# An antibody Fv against an ATP-dependent DNA ligase

The target is DNA ligase (ATP) from an uncultured Sphingosinicella species, possibly a single domain of it.

Target sequence: MISLNRTGCNRWVVLTRRYALKFPRPTSWRDFLVGLRNNLNEARDGNLSGRCPVIAKAPLGFAIVMPRARILTEIEFAGFDYHGFCREHKVQAEPKPDSFGVVAGRVVAVDYGW

Starting Fv: VH: QVQLKQSDAELVKPGASVKISCKASGYTFTDHKIHWVKQKPEQGLDWIGYINPENGKTKYNEKFKDKVTLTADKSSSTASMHLNSLTSEDSAVYFCKRNGALLDYWGQGTTLTVSS VL: DILMTQSHKFMSTSVGDRVSITCKASQDVKTEVAWYQQKPGRSPKVLIYSASYRHTGVPDRFTGSGSGTDFTLTISNVQSEDLTDYFCQQLYSYPDTFGVGTKLELK

Structure prediction before any mutation:
């Protein structure tokens, strides 16, 4: 099943069964440049602990590929040690369920390049 | 329902050791760190450290590293704090807690009184 | 260690008033601040996490704001049950550190 998520401020996300593909949002110059930056930052940091890994990338930040994470539910996030996670992994993530997912049985940040 | 139940108040002599326990229920014990906090009367809180019950890993506030040892027993879902070489400065209420983004869980506190 | 300073140990207010309790960090802690309420003889209860997000069951009259070094807990329409102790905690860097607290008293 393939879907396109257009709700992000700076990136569009194509979701497949196994992958999330992130592209800079093409709606304005500013959004596009911020989307490129966010892709470059995630590609740079994608092998650091606590992060959803970047497993493929296009040059200059035009695209990145991550494994598809199962996003935390509201209940799972409520009991999640958000501050401890961010401090332990030295990762910047918004305090919302959408910022975290499960990959291979482990919680990871999925939006950490901003 | 998540609950952290701590052991009863202790009255001990200077120089002795004590163990304060914290029994967790209502969740998978190994999924969350247990933090310990000290509160003296009319003073702020001091973070002591944490233990990760999954692997026994600990982190201590340097202020307490020579005073405190943290352990966890998976079979009884119990975290414990051992305090050694007690002095009157160790008289306080001690809390265990489990952090959460929207749900924060504290034990009821254990009062330790060190008196000759 | 990051020092968390609450400038007022005591603040006087009346039921129905609006009061703001401040906390200053000695260095940038981003938004990694929590606010607690503690009634006598009880364990602390978290009110706010990540500087501005209310914990479960916390009334709307409690709001948190700030980032970096300056943080504020605001209580609008103060109720009699709110006349107790409040303190901040930074969770940005180990060791965790807490403010010494501000006691909210009836004017």
């Amino acid at each position: 099943m393939i879907s396109l998520n257009r709700t992000g401020c700076n990136r569009w996300v194509v979701l497949t069964r196994r992958y999330a593909l992130k592209f800079p949002r093409p709606t304005s110059w500013r959004d596009f440049l911020v989307g490129l930056r966010n892709n470059l930052n995630e590609a740079r940091d994608g092998n650091l602990s606590g992060r959803c890994p970047v497993i493929a990338k296009a040059p200059l930040g035009f695209a990145i590929v991550m494994p598809r994470a199962r996003i935390l539910t509201e209940i799972e996030f409520a009991g999640f040690d958000y501050h401890g996670f961010c401090r332990e992994h030295k990762v910047q993530a918004e305090p919302k369920p959408d910022s975290f997912g499960v990959v291979a049985g482990r919680v990871v940040a999925v939006d950490y390049g901003w | 329902q998540v609950q952290l139940k701590q052991s009863d108040a202790e009255l001990v002599k200077p120089g002795a050791s004590v163990k304060i326990s914290c029994k967790a229920s209502g969740y998978t014990f190994t999924d969350h760190k247990i933090h310990w906090v000290k509160q003296k009367p009319e003073q702020g809180l001091d973070w002591i450290g944490y233990i990760n019950p999954e692997n026994g890993k600990t982190k201590y506030n340097e202020k307490f590293k020579d005073k405190v040892t943290l352990t966890a027993d998976k079979s009884s879902s119990t975290a414990s704090m051992h305090l050694n070489s007690l002095t009157s400065e160790d008289s306080a209420v001690y809390f265990c807690k489990r952090n959460g983004a929207l749900l924060d869980y504290w034990g009821q506190g254990t009062t330790l009184t060190v008196s000759s | 260690d990051i020092l968390m300073t609450q400038s007022h140990k005591f603040m006087s207010t009346s039921v129905g008033d609006r009061v703001s309790i401040t906390c200053k960090a000695s260095q940038d802690v981003k938004t990694e601040v929590a606010w607690y309420q503690q009634k006598p003889g009880r364990s602390p209860k978290v009110l706010i996490y990540s500087a501005s997000y209310r914990h479960t069951g916390v009334p709307d009259r409690f709001t948190g704001s700030g980032s970096g070094t300056d943080f504020t807990l605001t209580i609008s329409n103060v109720q009699s049950e709110d006349l107790t102790d409040y303190f901040c905690q930074q969770l940005y860097s180990y060791p965790d550190t807490f403010g010494v607290g501000t006691k909210l008293e009836l004017k």

Binder residues carry H: for the heavy chain or L: for the light chain, and target residues have no prefix. Numbering is sequential along each chain. All structures and binding effects are computational predictions, with no experimental measurement behind them.

## The site

The Fv meets a largely helical stretch from F77 to E88 and a loop around P95. The backbone of CDR-H3 hydrogen-bonds to that of A78 and F80, while the light chain rests against H83 and P95. Salt bridges join H:K33 to E88 and L:D96 to R87. Each variant is built on the baseline, the best design so far, and compared with it.

## L:L91D

L:L91, in CDR-L3, lies against H83 and hydrogen-bonds through its backbone to R87. Aspartate here is expected to reduce affinity and is not kept. The variant has no reliable bound model, but burying a charge in place of a hydrophobic contact is a plausible cost.

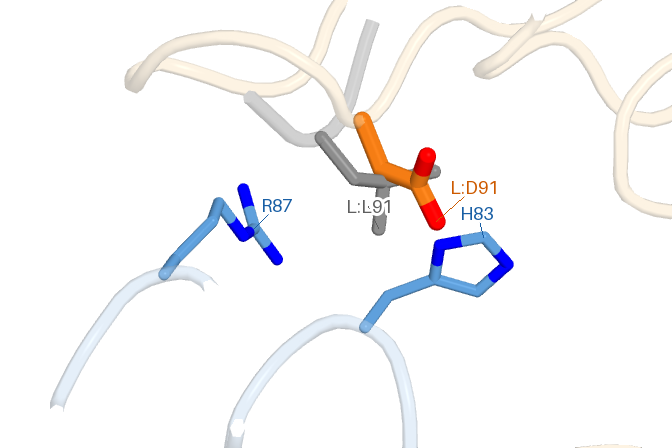
L:L91D beside H83 and R87, with the old side chain gray, the new one orange and target residues blue. Only one of the repeated predictions is pictured each time, with dashes for its possible hydrogen bonds; the text follows the consensus of the predictions, so the two can differ.

## L:Y92F

Neighboring L:Y92 only grazes R87. Removing its hydroxyl is computed to be neutral, and the baseline stands. Phenylalanine stays just as peripheral, suggesting that the hydroxyl contributes little.

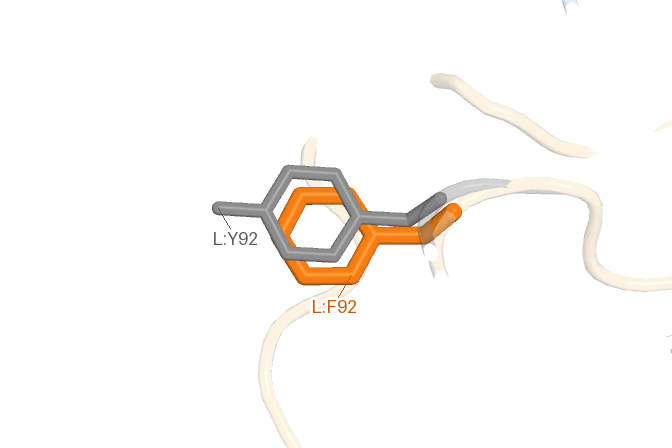
L:Y92F, with no target residue near enough to be drawn.

## L:E32Q

In CDR-L1, L:E32 rests on H83 and hydrogen-bonds to it. The glutamine variant is expected to be a much stronger binder and becomes the baseline.

The H83 contacts persist, while H:L102 gains contact with F77 and L:Y49 forms a hydrogen bond to the P95 backbone. Glutamine has the reach of glutamate but is neutral and can donate hydrogen bonds. It probably costs less to remove from water, which may let the whole interface settle closer.

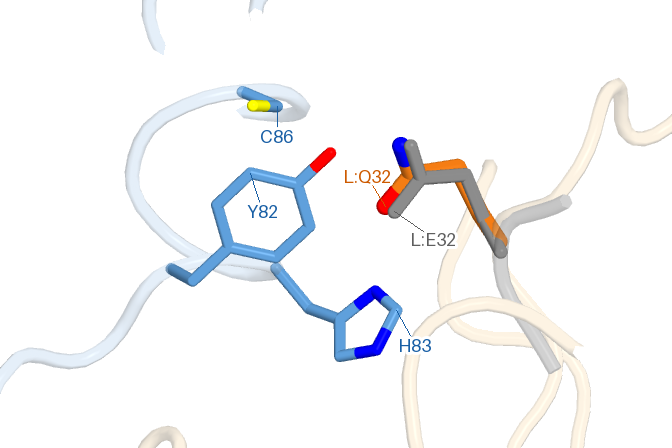
L:E32Q with Y82, H83 and C86.

## H:G100R

H:G100, in CDR-H3, lightly brushes A78, G79 and F80. Arginine is computed to be strongly unfavorable, so glycine stays. No dependable pose emerges; a long, charged side chain probably finds no room where the backbones approach so closely.

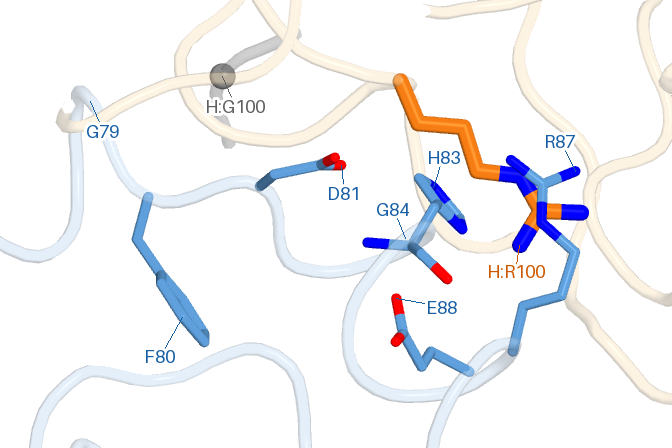
H:G100R laid onto the earlier design's pose, near G79, F80, D81, H83 and R87.

## H:N99T + H:L102M + L:Q32E

H:N99 touches D81, H:L102 lies against F77 and A78, and L:Q32 hydrogen-bonds to H83. Together these changes are expected to reduce affinity sharply, and none is kept.

The replacements preserve those contacts, but L:Y49 loses the bond to P95 that arrived with L:Q32. The return to glutamate is therefore the likeliest cause, although the heavy-chain changes may contribute.

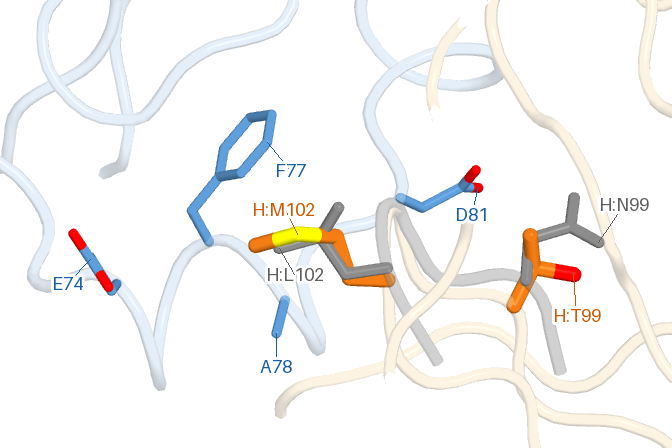
H:L102M and H:N99T with E74, F77, A78 and D81.

## L:Y94N

The ring of L:Y94, in CDR-L3, leans on R87. With asparagine the Fv is expected to be a weaker binder, and tyrosine remains. Asparagine still touches R87 and even adds a hydrogen bond to it. A broad aromatic face seems to suit this arginine better than a small amide does.

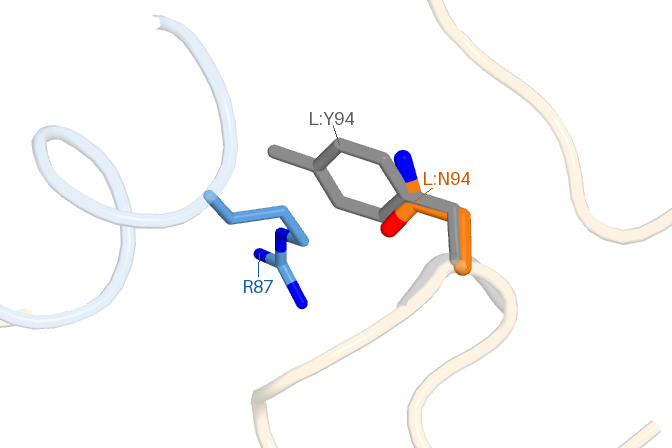
L:Y94N next to R87.

## L:D96N

L:D96 forms the salt bridge from CDR-L3 to R87. Its amide counterpart is computed to be highly unfavorable and is discarded. The complex can no longer be modelled with confidence. Since the side chains are nearly the same size, the missing negative charge is the likely reason.

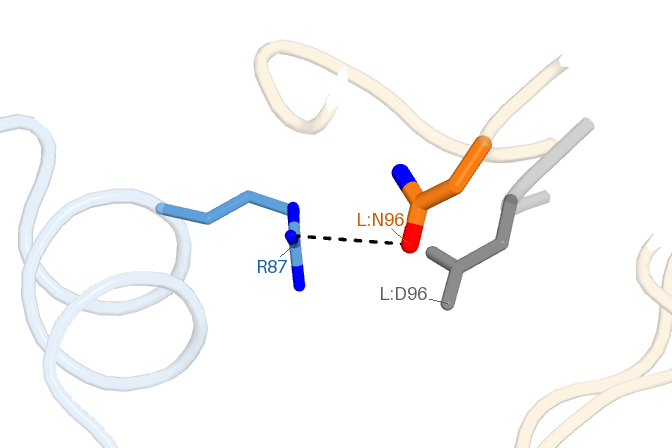
L:D96N with R87.

## H:H35R

H:H35, in CDR-H1, has no consistent contact with the target. Arginine is expected to reduce affinity greatly and is not adopted. It brings a positive charge close to R87, and L:Q32 loses its packing against H83. Repulsion probably disturbs the fit beyond the changed position.

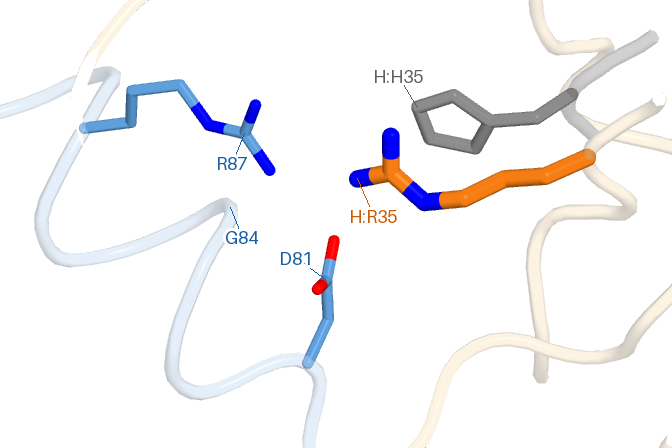
H:H35R near D81, G84 and R87.

## H:L102Q

H:L102 contacts F77 and A78, and its backbone hydrogen-bonds to that of A78. Glutamine is expected to enhance affinity and joins the baseline. The contacts are unchanged, so they do not explain the gain. A partly exposed position may simply suit a polar tip better.

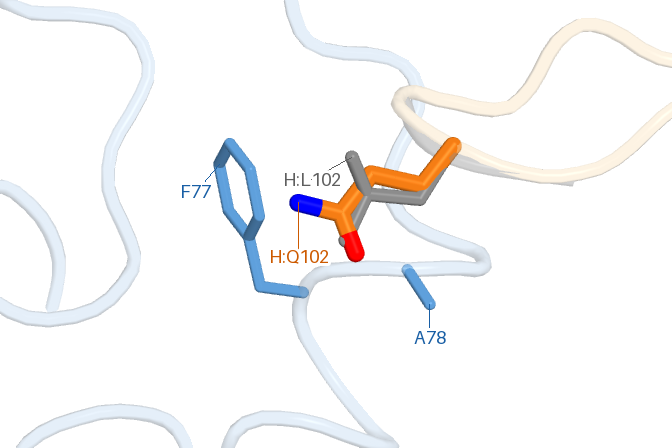
H:L102Q beside F77 and A78.

## H:D104E + L:Y92F + L:S93E

H:D104, in CDR-H3, makes no lasting target contact, while L:Y92 and L:S93 only skim R87. The combination is computed to be favorable, and all three changes carry forward.

The new residues remain peripheral, and H:R98 loses its hydrogen bond to the G79 backbone, so direct contacts offer no explanation. Longer-range attraction between L:E93 and R87 is possible. L:Y92F was neutral alone, but neither of the other changes is isolated.

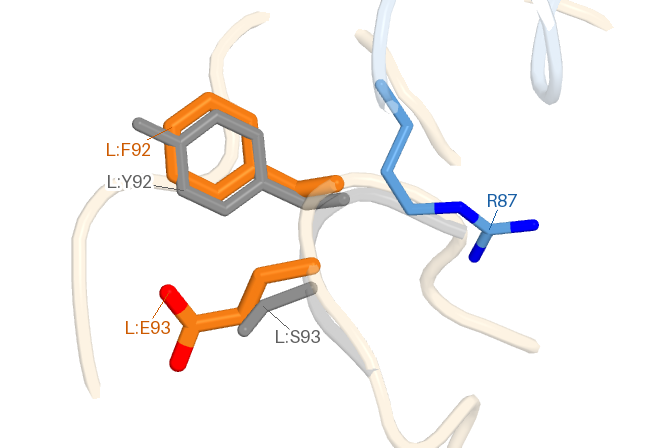
L:Y92F and L:S93E with R87.

## L:Y49F + L:S50T + L:Y94F

Framework residue L:Y49 touches F77 and P95 and hydrogen-bonds to the P95 backbone. L:S50, in CDR-L2, contacts H83 and P95, and L:Y94 now bonds to E88 as well as leaning on R87. This variant is expected to be a far weaker binder and is set aside.

Threonine adds contact with H83, but neither phenylalanine can make its predecessor's hydrogen bond. L:F49 keeps only faint contact, and H:Y50 also loses a bond to E88. The missing hydroxyls are plausible causes, though the effects cannot be separated.

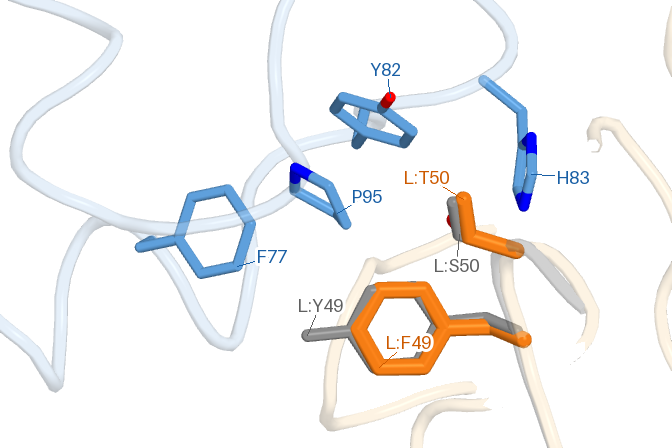
L:S50T and L:Y49F with F77, Y82, H83 and P95.

## H:G100M

In this baseline H:G100 skirts the stretch from A78 to D81. Methionine is computed to be very unfavorable and is rejected. It presses on G79, while H:A101 and H:L103 lose their backbone bonds to A78 and H:N99 leaves D81. Even uncharged bulk appears to pry the loop away.

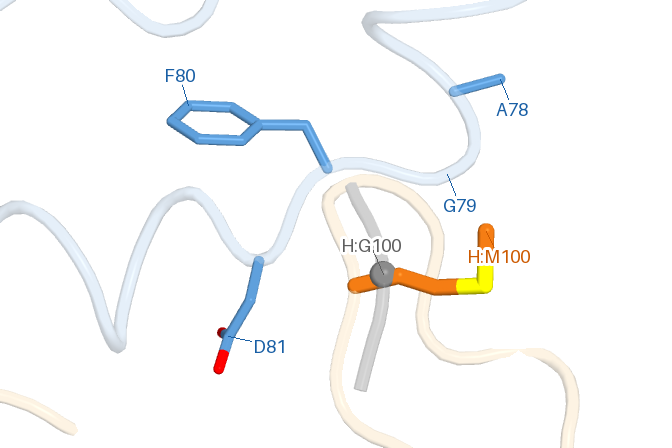
H:G100M alongside A78, G79, F80 and D81.

## L:L91F

L:L91 sits against H83. Enlarging it to phenylalanine is expected to reduce affinity, so leucine stays. The ring still meets H83 and the backbone bonds to R87, but H:Y50 loses its bond to E88. Taken with the aspartate result, this suggests a space suited to a medium-sized nonpolar side chain.

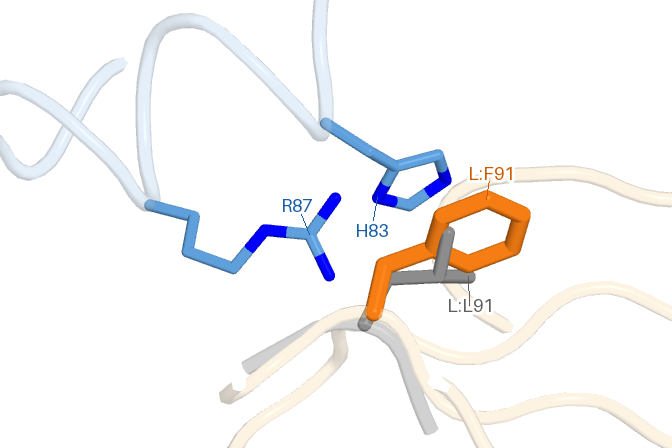
L:L91F with H83 and R87.

## H:Q102L + L:H55Y + L:F92Y

H:Q102 contacts A78, L:H55 in CDR-L2 has no regular target partner, and L:F92 grazes R87. The set is computed to be unfavorable, leaving the baseline in place. Contacts at these positions stay the same and reveal no cause. Undoing the favorable H:L102Q could account for the result, but a share for the other changes cannot be excluded.

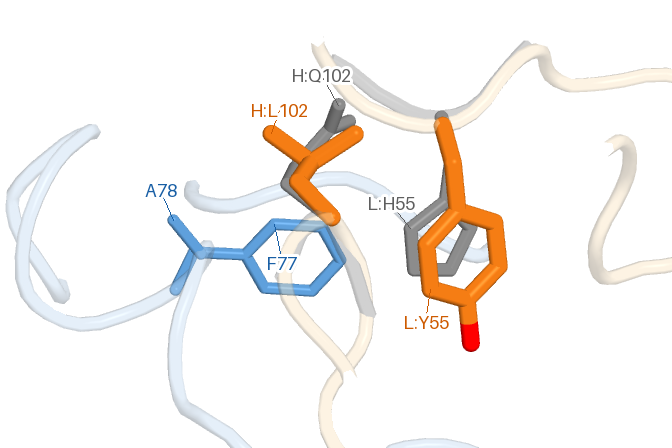
H:Q102L and L:H55Y with F77 and A78.

## H:A101S + L:Q32F + L:S50L

H:A101 rests on F77 and pairs its backbone with A78 and F80. L:Q32 now hydrogen-bonds to both Y82 and H83, and L:S50 bonds through its backbone to H83. A much weaker binder is expected from these changes, and they are dropped.

Serine adds a bond to the F77 backbone, and leucine packs against Y82, H83 and P95. However, L:F32 merely brushes C86, and the hydrogen bonds from light-chain positions 32, 49, 50 and 94 disappear. The larger hydrophobic residues may disrupt this polar network, though no single change is isolated.

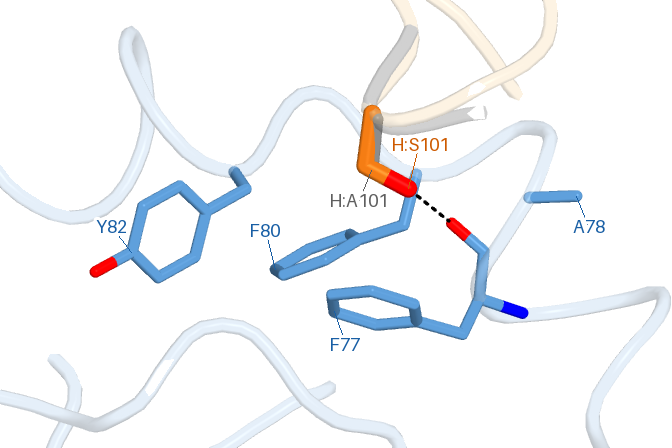
H:A101S with F77, A78, F80 and Y82.

## H:G100A

This change adds a methyl group where H:G100 passes lightly over A78 to D81. Affinity is expected to stay about the same, and glycine is retained. Alanine contacts G79, while the H:N99 contact with D81 and the L:Y49 bond to P95 are lost. The backbone bonds to A78 survive, which may be why alanine is tolerated where methionine is not.

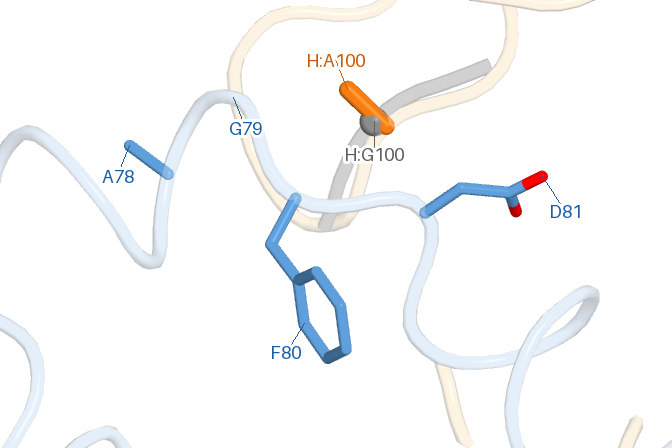
H:G100A alongside A78, G79, F80 and D81.

## H:Y50F + L:Q32M + L:L91Q

H:Y50, in CDR-H2, hydrogen-bonds to E88, L:Q32 bonds to Y82 and H83, and L:L91 lies against H83. The combined change is computed to be unfavorable and is not carried forward.

L:Q91 gains hydrogen bonds to H83 and R87, but H:F50 scarcely reaches E88. L:M32 touches Y82, H83 and C86 without hydrogen bonding, and L:Y49 lets go of P95. The new contacts apparently fail to repay the lost ones, with each change's share unknown.

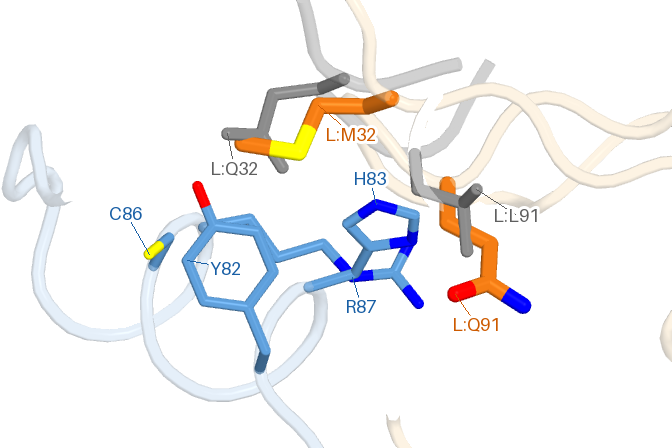
L:Q32M and L:L91Q with Y82, H83, C86 and R87.

## The resulting design

The best design carries H:L102Q + H:D104E + L:E32Q + L:Y92F + L:S93E. It is expected to be a much stronger binder than the starting Fv, and its interface is modelled with confidence.

Final Fv: VH: QVQLKQSDAELVKPGASVKISCKASGYTFTDHKIHWVKQKPEQGLDWIGYINPENGKTKYNEKFKDKVTLTADKSSSTASMHLNSLTSEDSAVYFCKRNGAQLEYWGQGTTLTVSS VL: DILMTQSHKFMSTSVGDRVSITCKASQDVKTQVAWYQQKPGRSPKVLIYSASYRHTGVPDRFTGSGSGTDFTLTISNVQSEDLTDYFCQQLFEYPDTFGVGTKLELK

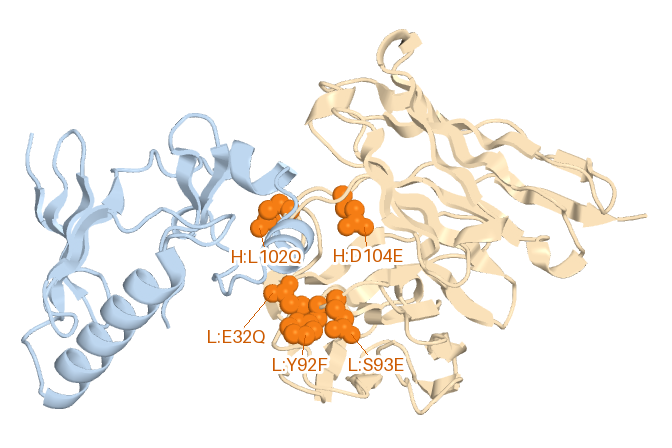
The whole final complex, with the target pale blue, the binder pale orange and side chains that differ from the start as orange spheres.

## What the target asks of a binder

Along F77 to D81, the predictions favor a close-fitting CDR-H3, with H:A101, H:Q102 and H:L103 pairing their backbones with the target's. Heavy-chain position 100 needs to stay small, either glycine or alanine, and position 102 does better with glutamine than leucine.

Around Y82 and H83, they favor a neutral side chain that can hydrogen-bond, L:Q32, beside the moderate nonpolar bulk of L:L91. L:Y49, L:S50 and L:Y53 cover P95, and the hydrogen bond from L:Y49 accompanies the better designs without being shown to be essential.

At R87 and E88, the favored arrangement combines complementary charges, L:D96 and H:K33, with the tyrosines L:Y94 and H:Y50. The predictions argue against neutralizing L:D96, placing a positive charge beside R87, or crowding the CDR-H3 backbone. Less directly, the combined variants warn against trading hydrogen-bonding groups for hydrophobic surface.